# Reshaping a nanobody against a cyclophilin-like domain

The starting design is a 126-residue nanobody that sits against strands and neighbouring loops of a cyclophilin-like domain-containing protein from Bacillota. All structures and binding outcomes here are computed, and none has been tested experimentally.

Target sequence: MKYYINDTLVPVIWEDNASTRSLMEDVSEGDMVISMSRYGGNEQVGSLRKQYRSNDKQMTTHNGDIVLYNSNNLVVFYGSNSWAYTKLGKIDLPEQEVTDLLSNEDVIITIKK

Starting nanobody: QVQLQESGGGLVQAGGSLRLSCAASGSILSTKDMGWYRQAPGKEREFVAGIARGGITIYADSVKGRFTISRDNAKNTVYLQMNSLKPEDTAVYYCAVAEDSWSLPSLEKPDAYDYWGQGTQVTVSS

Structure prediction before any mutation:
Amino acid sequence: MKYYINDTLVPVIWEDNASTRSLMEDVSEGDMVISMSRYGGNEQVGSLRKQYRSNDKQMTTHNGDIVLYNSNNLVVFYGSNSWAYTKLGKIDLPEQEVTDLLSNEDVIITIKK
Amino acid sequence: QVQLQESGGGLVQAGGSLRLSCAASGSILSTKDMGWYRQAPGKEREFVAGIARGGITIYADSVKGRFTISRDNAKNTVYLQMNSLKPEDTAVYYCAVAEDSWSLPSLEKPDAYDYWGQGTQVTVSS
């Protein structure tokens, strides 16, 4: 799956779990475009079109972590929080570059096959 | 001074519906995080639903698919639509507002909220 922050393709290391497989199925039928909002100075959050199967596990997030929260919210971090999330993947870029892409404005995430 | 007033509680048969309202004065709710909490006798206050600024909604597992939180910015009011009510939903329901946002999960933490309403009783008979 290709992951765009606005118009920038970024490398992502995806997890292989029930959630990411379901996401891949939906993306195979059409691009997923999510309007995100900065929240709390640590994360971008956006609603998904449906509830996805989740398996939440306690974790501490870091810049670039991509998670599912409350089964229907896509969250990507440029900071840290400790909570039970379903991990979807991680942006494979240096932490400062992740912060630069995510902290300056509300972004649009596009996920393509 | 921020004041929150819940309304819409009452007695309803299991399987029925109620709509709770939380009207605010002294604060503009569209710029804040809001939560609904409930407390049954002898239990701790528990998270029910939250609405973040920007419109993101979150729900406790026990109410997903049955309850819907929404906001009417023109009326400065947050609603909780409760469908398919069960006796286990019997509680005093409180709305709360947080002046600051830290993380999306903070809506599930009572200590993140600065102002609380006085509560409205919901009783679901079997």

Numbering runs sequentially along each chain, without an antibody scheme. The nanobody's D33 (CDR1), A52 (CDR2), and S101 and L104 (CDR3) gather around target Y39, with D33 making a hydrogen bond. L104 also reaches target V45, Y69 and N73.

In CDR2, I56 lies along target V45, G46 and S47, I58 meets target Y69 and N70, and the Y59 backbone hydrogen-bonds to that N70. In CDR3, P105 rests against target Y69, W83 and Y85, while E108 hydrogen-bonds to Y69 and joins K109 against W83.

Every change is made to the nanobody, on top of the best design so far, called the current lead.

## 1. I58→M/P105→L

The I58→M/P105→L variant has weaker predicted binding than the starting design. Both original residues touch target Y69, and the variant cannot be placed reliably. Losing proline's compact, rigid ring may unsettle CDR3, but the methionine could also be responsible.

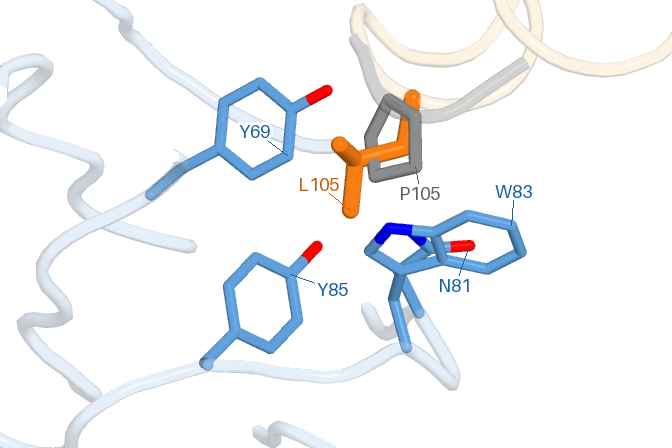
P105→L beside target Y69, N81, W83 and Y85, with the old side chain gray, the new one orange and target residues blue. Only one of the repeated predictions is pictured each time, with dashes for its possible hydrogen bonds; a bond that most other predictions lack is treated as absent in the text.

## 2. A52→I/I58→V

For A52→I/I58→V, predicted binding shows a gain, and this design becomes the current lead. Position 52 still touches target Y39, and 58 still touches target Y69 and N70. Isoleucine plausibly offers the Y39 ring more nonpolar surface than alanine does, though its effect cannot be separated from the trimming at 58.

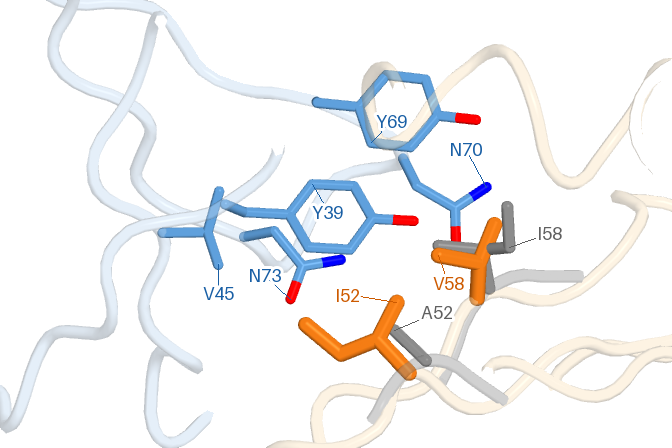
A52→I and I58→V with target Y39, V45, Y69, N70 and N73.

## 3. D33→N/L104→W

After D33→N/L104→W, the nanobody is predicted to hold the target far more loosely than the current lead does. No dependable pose emerges. Tryptophan may be too large for leucine's place among target Y39, V45, Y69 and N73, while asparagine removes the charge from a hydrogen-bond partner of Y39.

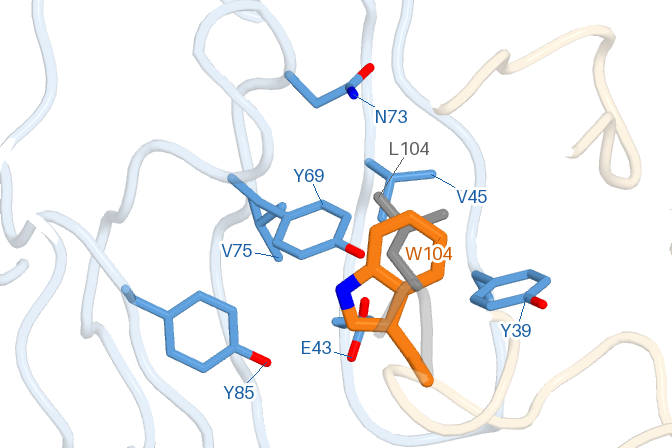
L104→W, overlaid on the earlier pose, among target Y39, V45, Y69 and N73.

## 4. I52→Y/S103→R

The I52→Y/S103→R variant has much weaker predicted binding than the current lead. Its placement is uncertain, so crowding is only an inference. Tyrosine adds a ring where I52 already meets target Y39, and a long, charged arginine replaces a serine that just grazes target Y39, E43 and N81.

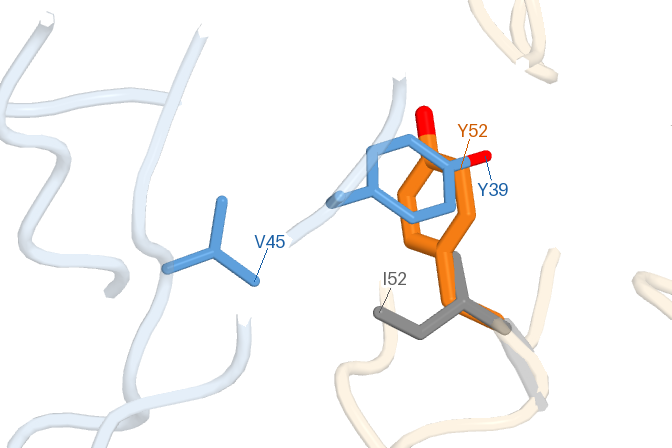
I52→Y, overlaid on the earlier pose, near target Y39 and V45.

## 5. I52→Y/S101→N/E108→Y

For I52→Y/S101→N/E108→Y, the result is a large loss in predicted binding. The changes alter residues that touch target Y39 or hydrogen-bond to target Y69, and the new contacts cannot be read reliably. Tyrosine at 52 is shared with design 4, which makes it a suspect, although neither design isolates it.

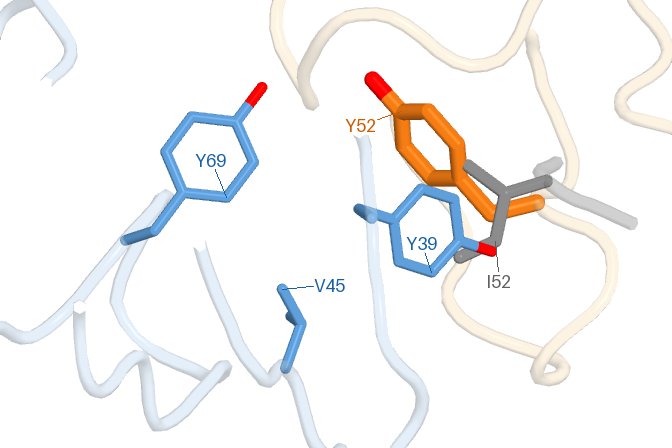
I52→Y with target Y39, V45 and Y69.

## 6. S103→D/E108→Y/K109→T

After S103→D/E108→Y/K109→T, the modelled grip is looser than the current lead's. D103 touches target N81, and Y108 keeps the hydrogen bond to target Y69 while reaching W83. However, the shorter T109 lets go of W83, L104 loses target N73, and P105 loses target Y69 and Y85. These losses suggest that CDR3 as a whole sits less well.

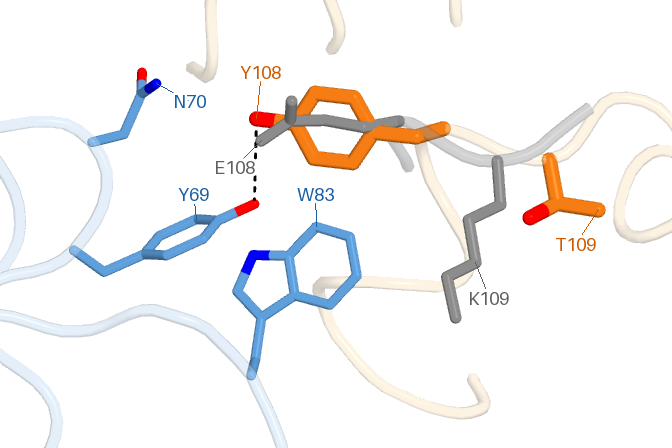
E108→Y and K109→T near target Y69, N70 and W83.

## 7. T57→V/P105→F

The T57→V/P105→F variant is predicted to bind more weakly than the current lead. Position 57 loses its backbone hydrogen bond to target N73. F105 keeps target Y69 and W83 but trades Y85 for N81, and S103 gains a hydrogen bond to target E43. Since valine has the same backbone groups as threonine, the lost bond probably reflects a shift in position.

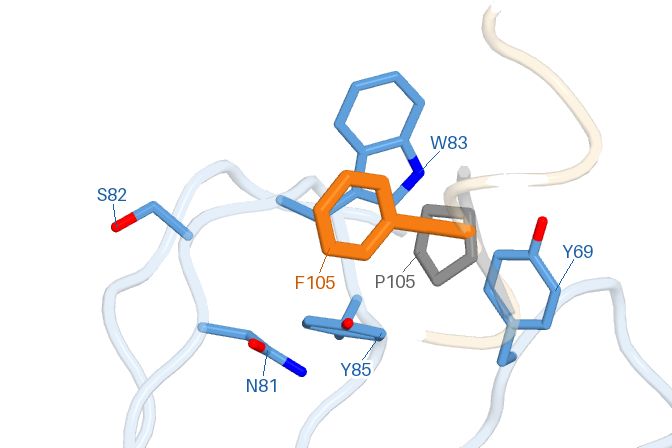
P105→F with target Y69, N81, W83 and Y85.

## 8. S103→F/P105→L

For S103→F/P105→L, predicted binding falls far below the current lead's. The complex has no trustworthy arrangement. Phenylalanine brings nonpolar bulk toward the target's polar E43 and N81, and leucine again replaces the proline beside target W83, so this stretch may lack room for larger side chains.

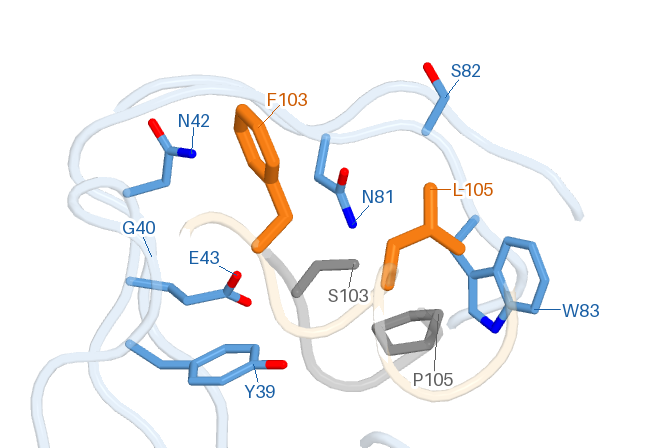
S103→F and P105→L near target Y39, E43, N81 and W83.

## 9. T57→R/V58→Q/E108→L

After T57→R/V58→Q/E108→L, the nanobody is expected to hold on much more loosely than the current lead. With no reliable pose, chemistry offers only possibilities. Leucine cannot replace E108's side-chain hydrogen bond to target Y69, and longer polar residues at 57 and 58 may disrupt the fit against target Y69, N70 and N73.

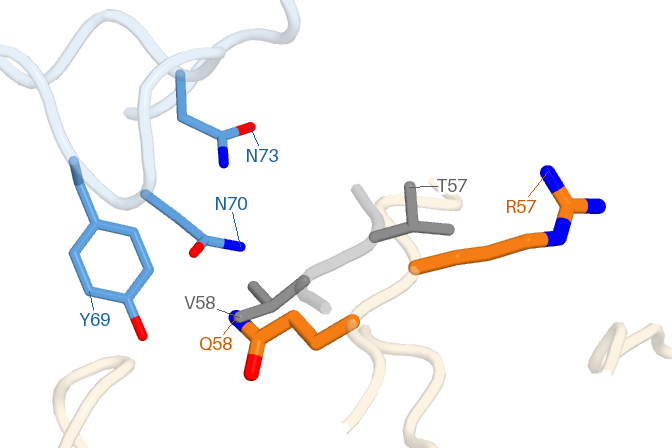
T57→R and V58→Q beside target Y69, N70 and N73.

## 10. D33→Y/L104→Y

The D33→Y/L104→Y variant has far weaker computed binding than the current lead. Its position on the target is unresolved. As in design 3, the aspartate that bonds to target Y39 is removed and L104 becomes aromatic, and either change could explain the loss.

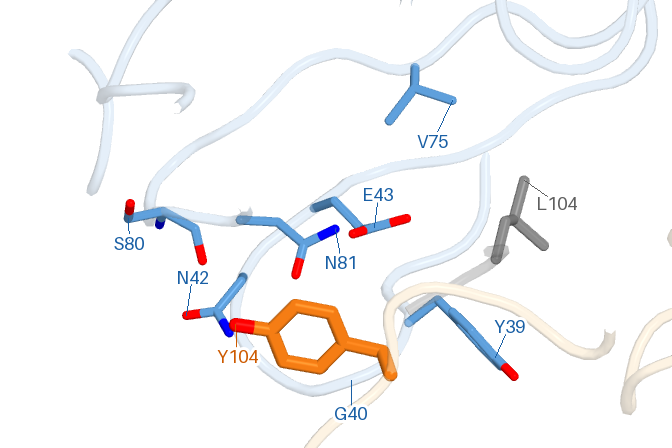
L104→Y, overlaid on the earlier pose, near target Y39, E43, V75 and N81.

## 11. Y59→L/L104→Y

For Y59→L/L104→Y, the prediction is a large loss of binding. Again no pose is dependable, this time with D33 intact. Y59 bonds to target N70 through its backbone, which leucine could in principle preserve. Suspicion therefore grows that a ring fits poorly at 104, although Y59 may also support its own loop.

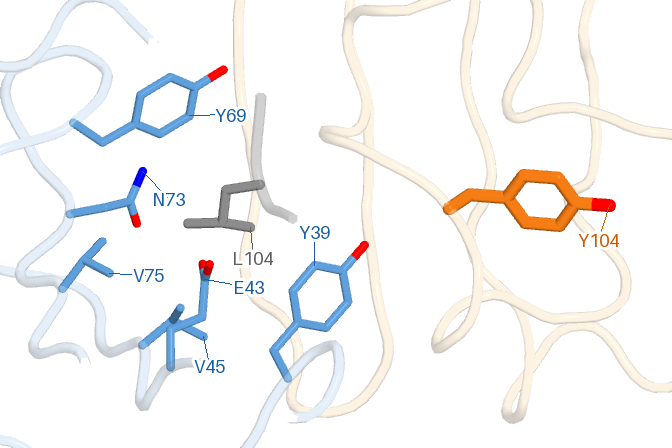
L104→Y, overlaid on the earlier pose, among target Y39, V45, Y69 and N73.

## 12. G54→V/P105→S

After G54→V/P105→S, the nanobody is predicted to hold on more tightly, and it replaces design 2 as the current lead. V54 reaches target S37, where glycine makes no lasting contact. S105 keeps target Y69 and W83, gives up Y85 and hydrogen-bonds to N81.

Nearby, R53 now touches and hydrogen-bonds to target Y39, S103 bonds to target E43, and L104 leaves Y39. A small hydroxyl side chain may let CDR3 settle against these polar partners, but V54 may share the credit.

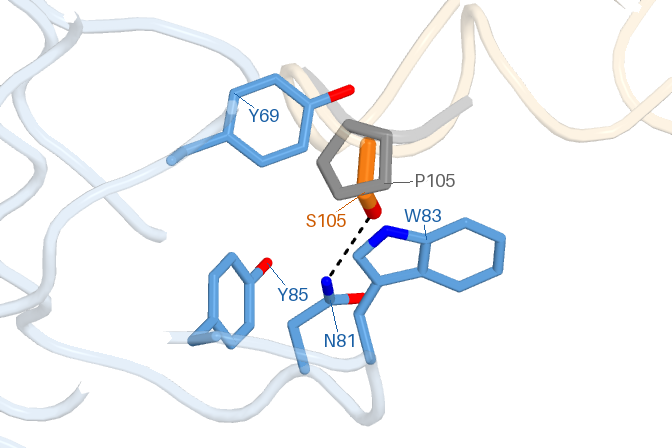
P105→S with target Y69, N81, W83 and Y85.

## 13. I52→V/S105→D/E108→Q

The I52→V/S105→D/E108→Q variant has much weaker predicted binding than the current lead. V52 and Q108 keep their partners, and D105 keeps target N81 and W83 but loses Y69. The hydrogen bonds from S103 to target E43 and N81 vanish, as does the one from the L104 backbone to E43.

Renewed contacts of I56 with target S47 and L104 with target Y39 do not compensate. One plausible reading is that aspartate's negative charge disturbs the loop near the acidic E43.

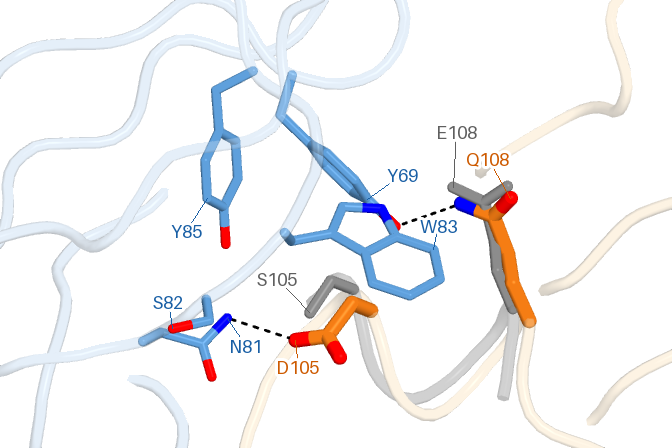
S105→D and E108→Q near target Y69, N81, W83 and Y85.

## 14. I52→V/V54→A

For I52→V/V54→A, computed binding shows a loss relative to the current lead. V52 still touches target Y39, but A54 only brushes target S37. R53 loses its hydrogen bond to Y39 while S101 gains one. Shortening both side chains probably leaves CDR2 less snug.

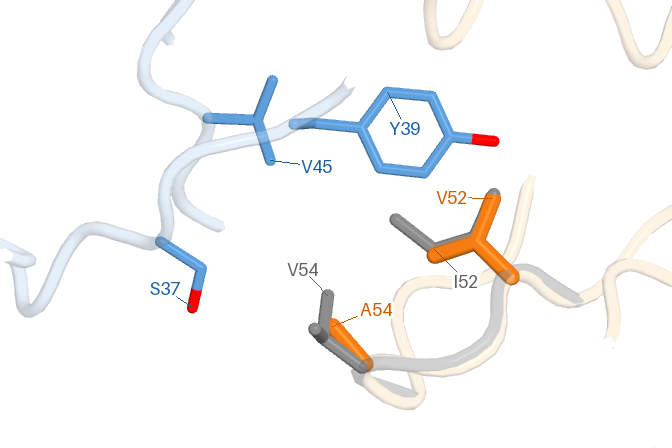
I52→V and V54→A beside target S37, Y39 and V45.

## 15. S101→L/K109→L

After S101→L/K109→L, the predicted hold is tighter, and this design becomes the current lead. The partners stay the same: target Y39 for position 101 and target W83 for 109. Leucine's branched hydrocarbon likely suits those rings better than a small polar serine or a charged lysine, though either change might supply most of the gain.

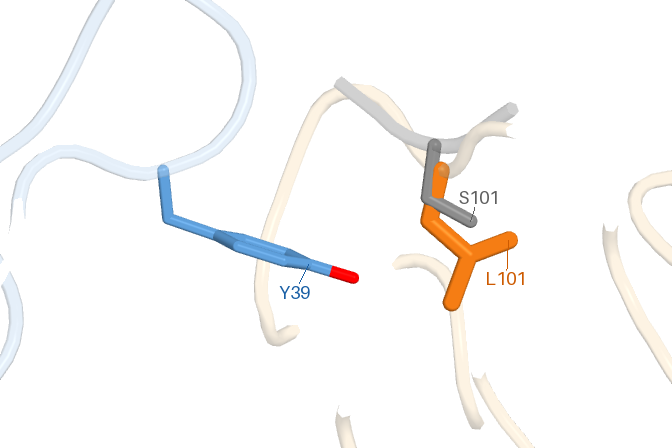
S101→L beside target Y39.

## 16. D100→N/W102→K

The D100→N/W102→K variant has predicted binding on par with the current lead, so its changes are not kept. Position 100 has no stable contact either way. K102 loses tryptophan's hydrogen bond to target N81 and only skims target Y39, G40 and E43. That bond may be dispensable, or attraction between lysine and E43 may offset its loss.

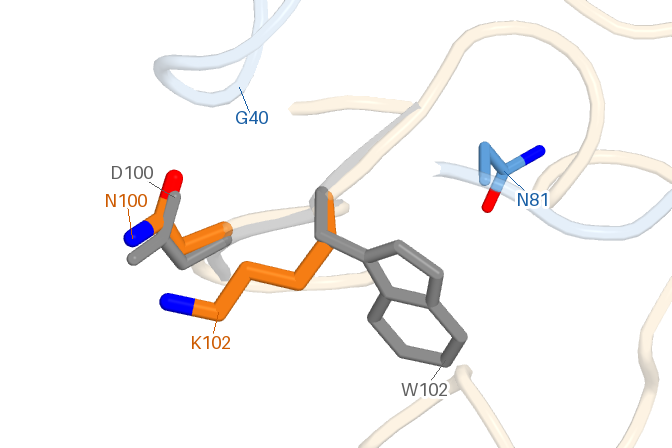
D100→N and W102→K with target G40 and N81.

## 17. I28→P/M34→Q/D111→E

For I28→P/M34→Q/D111→E, predicted binding shows a gain over the current lead, and the changes are kept. None of these positions touches the target steadily before or after, and R53 stops resting against target Y39. The contacts do not explain the gain, though an effect on loop shape is possible.

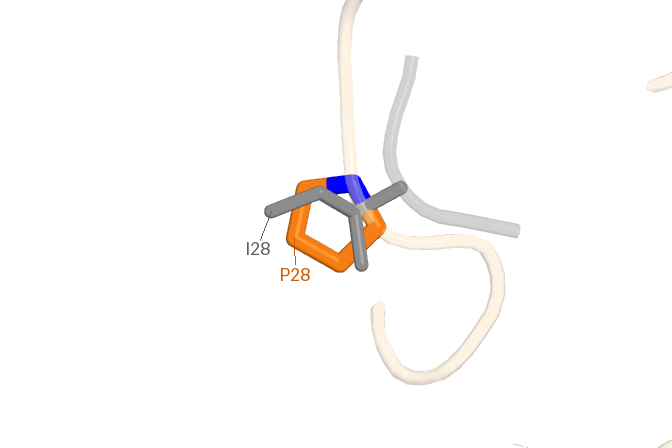
I28→P, with no target residue close enough to draw.

## The final design

Design 17 is the best overall, with a confidently modelled interface and far stronger predicted binding than the start. It carries I28→P/M34→Q/A52→I/G54→V/I58→V/S101→L/P105→S/K109→L/D111→E.

Final nanobody: QVQLQESGGGLVQAGGSLRLSCAASGSPLSTKDQGWYRQAPGKEREFVAGIIRVGITVYADSVKGRFTISRDNAKNTVYLQMNSLKPEDTAVYYCAVAEDLWSLSSLELPEAYDYWGQGTQVTVSS

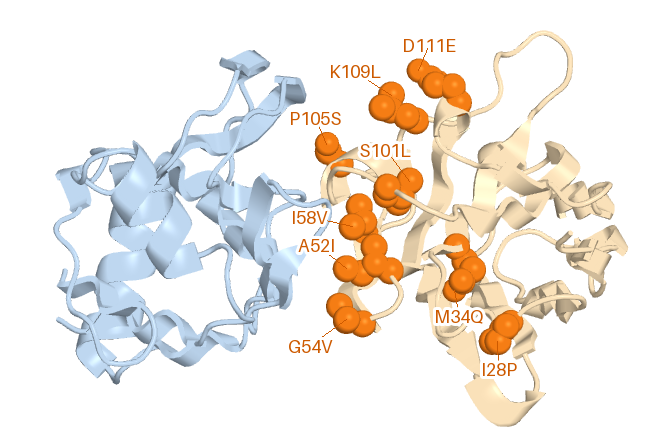
The final complex, with the target pale blue, the nanobody pale orange and side chains that differ from the start as orange spheres.

## What this target wants from a binder

The predictions favor medium-sized aliphatic side chains against the target's aromatic residues: I52 and L101 on target Y39, V58 and L104 on target Y69, and L109 on target W83. I56 extends this packing over target V45 and G46.

They also favor small, neutral hydrogen-bonding residues within CDR3. S103 and S105 bond to target N81, as does the apparently replaceable W102, while S103 and the L104 backbone engage target E43. Around them, D33 bonds to target Y39 and E108 to target Y69. The Y59 backbone bonds to target N70, whose own backbone pairs with the nanobody's framework residue K64.

The predictions disfavor designs with aromatics at 52 or 104, bulky residues at 103 or 105, aspartate at either of those serines, or joint trimming of 52 and 54. Designs that replace D33, T57 or E108 also fare worse. Because every design combines changes, these preferences remain inferences about individual positions.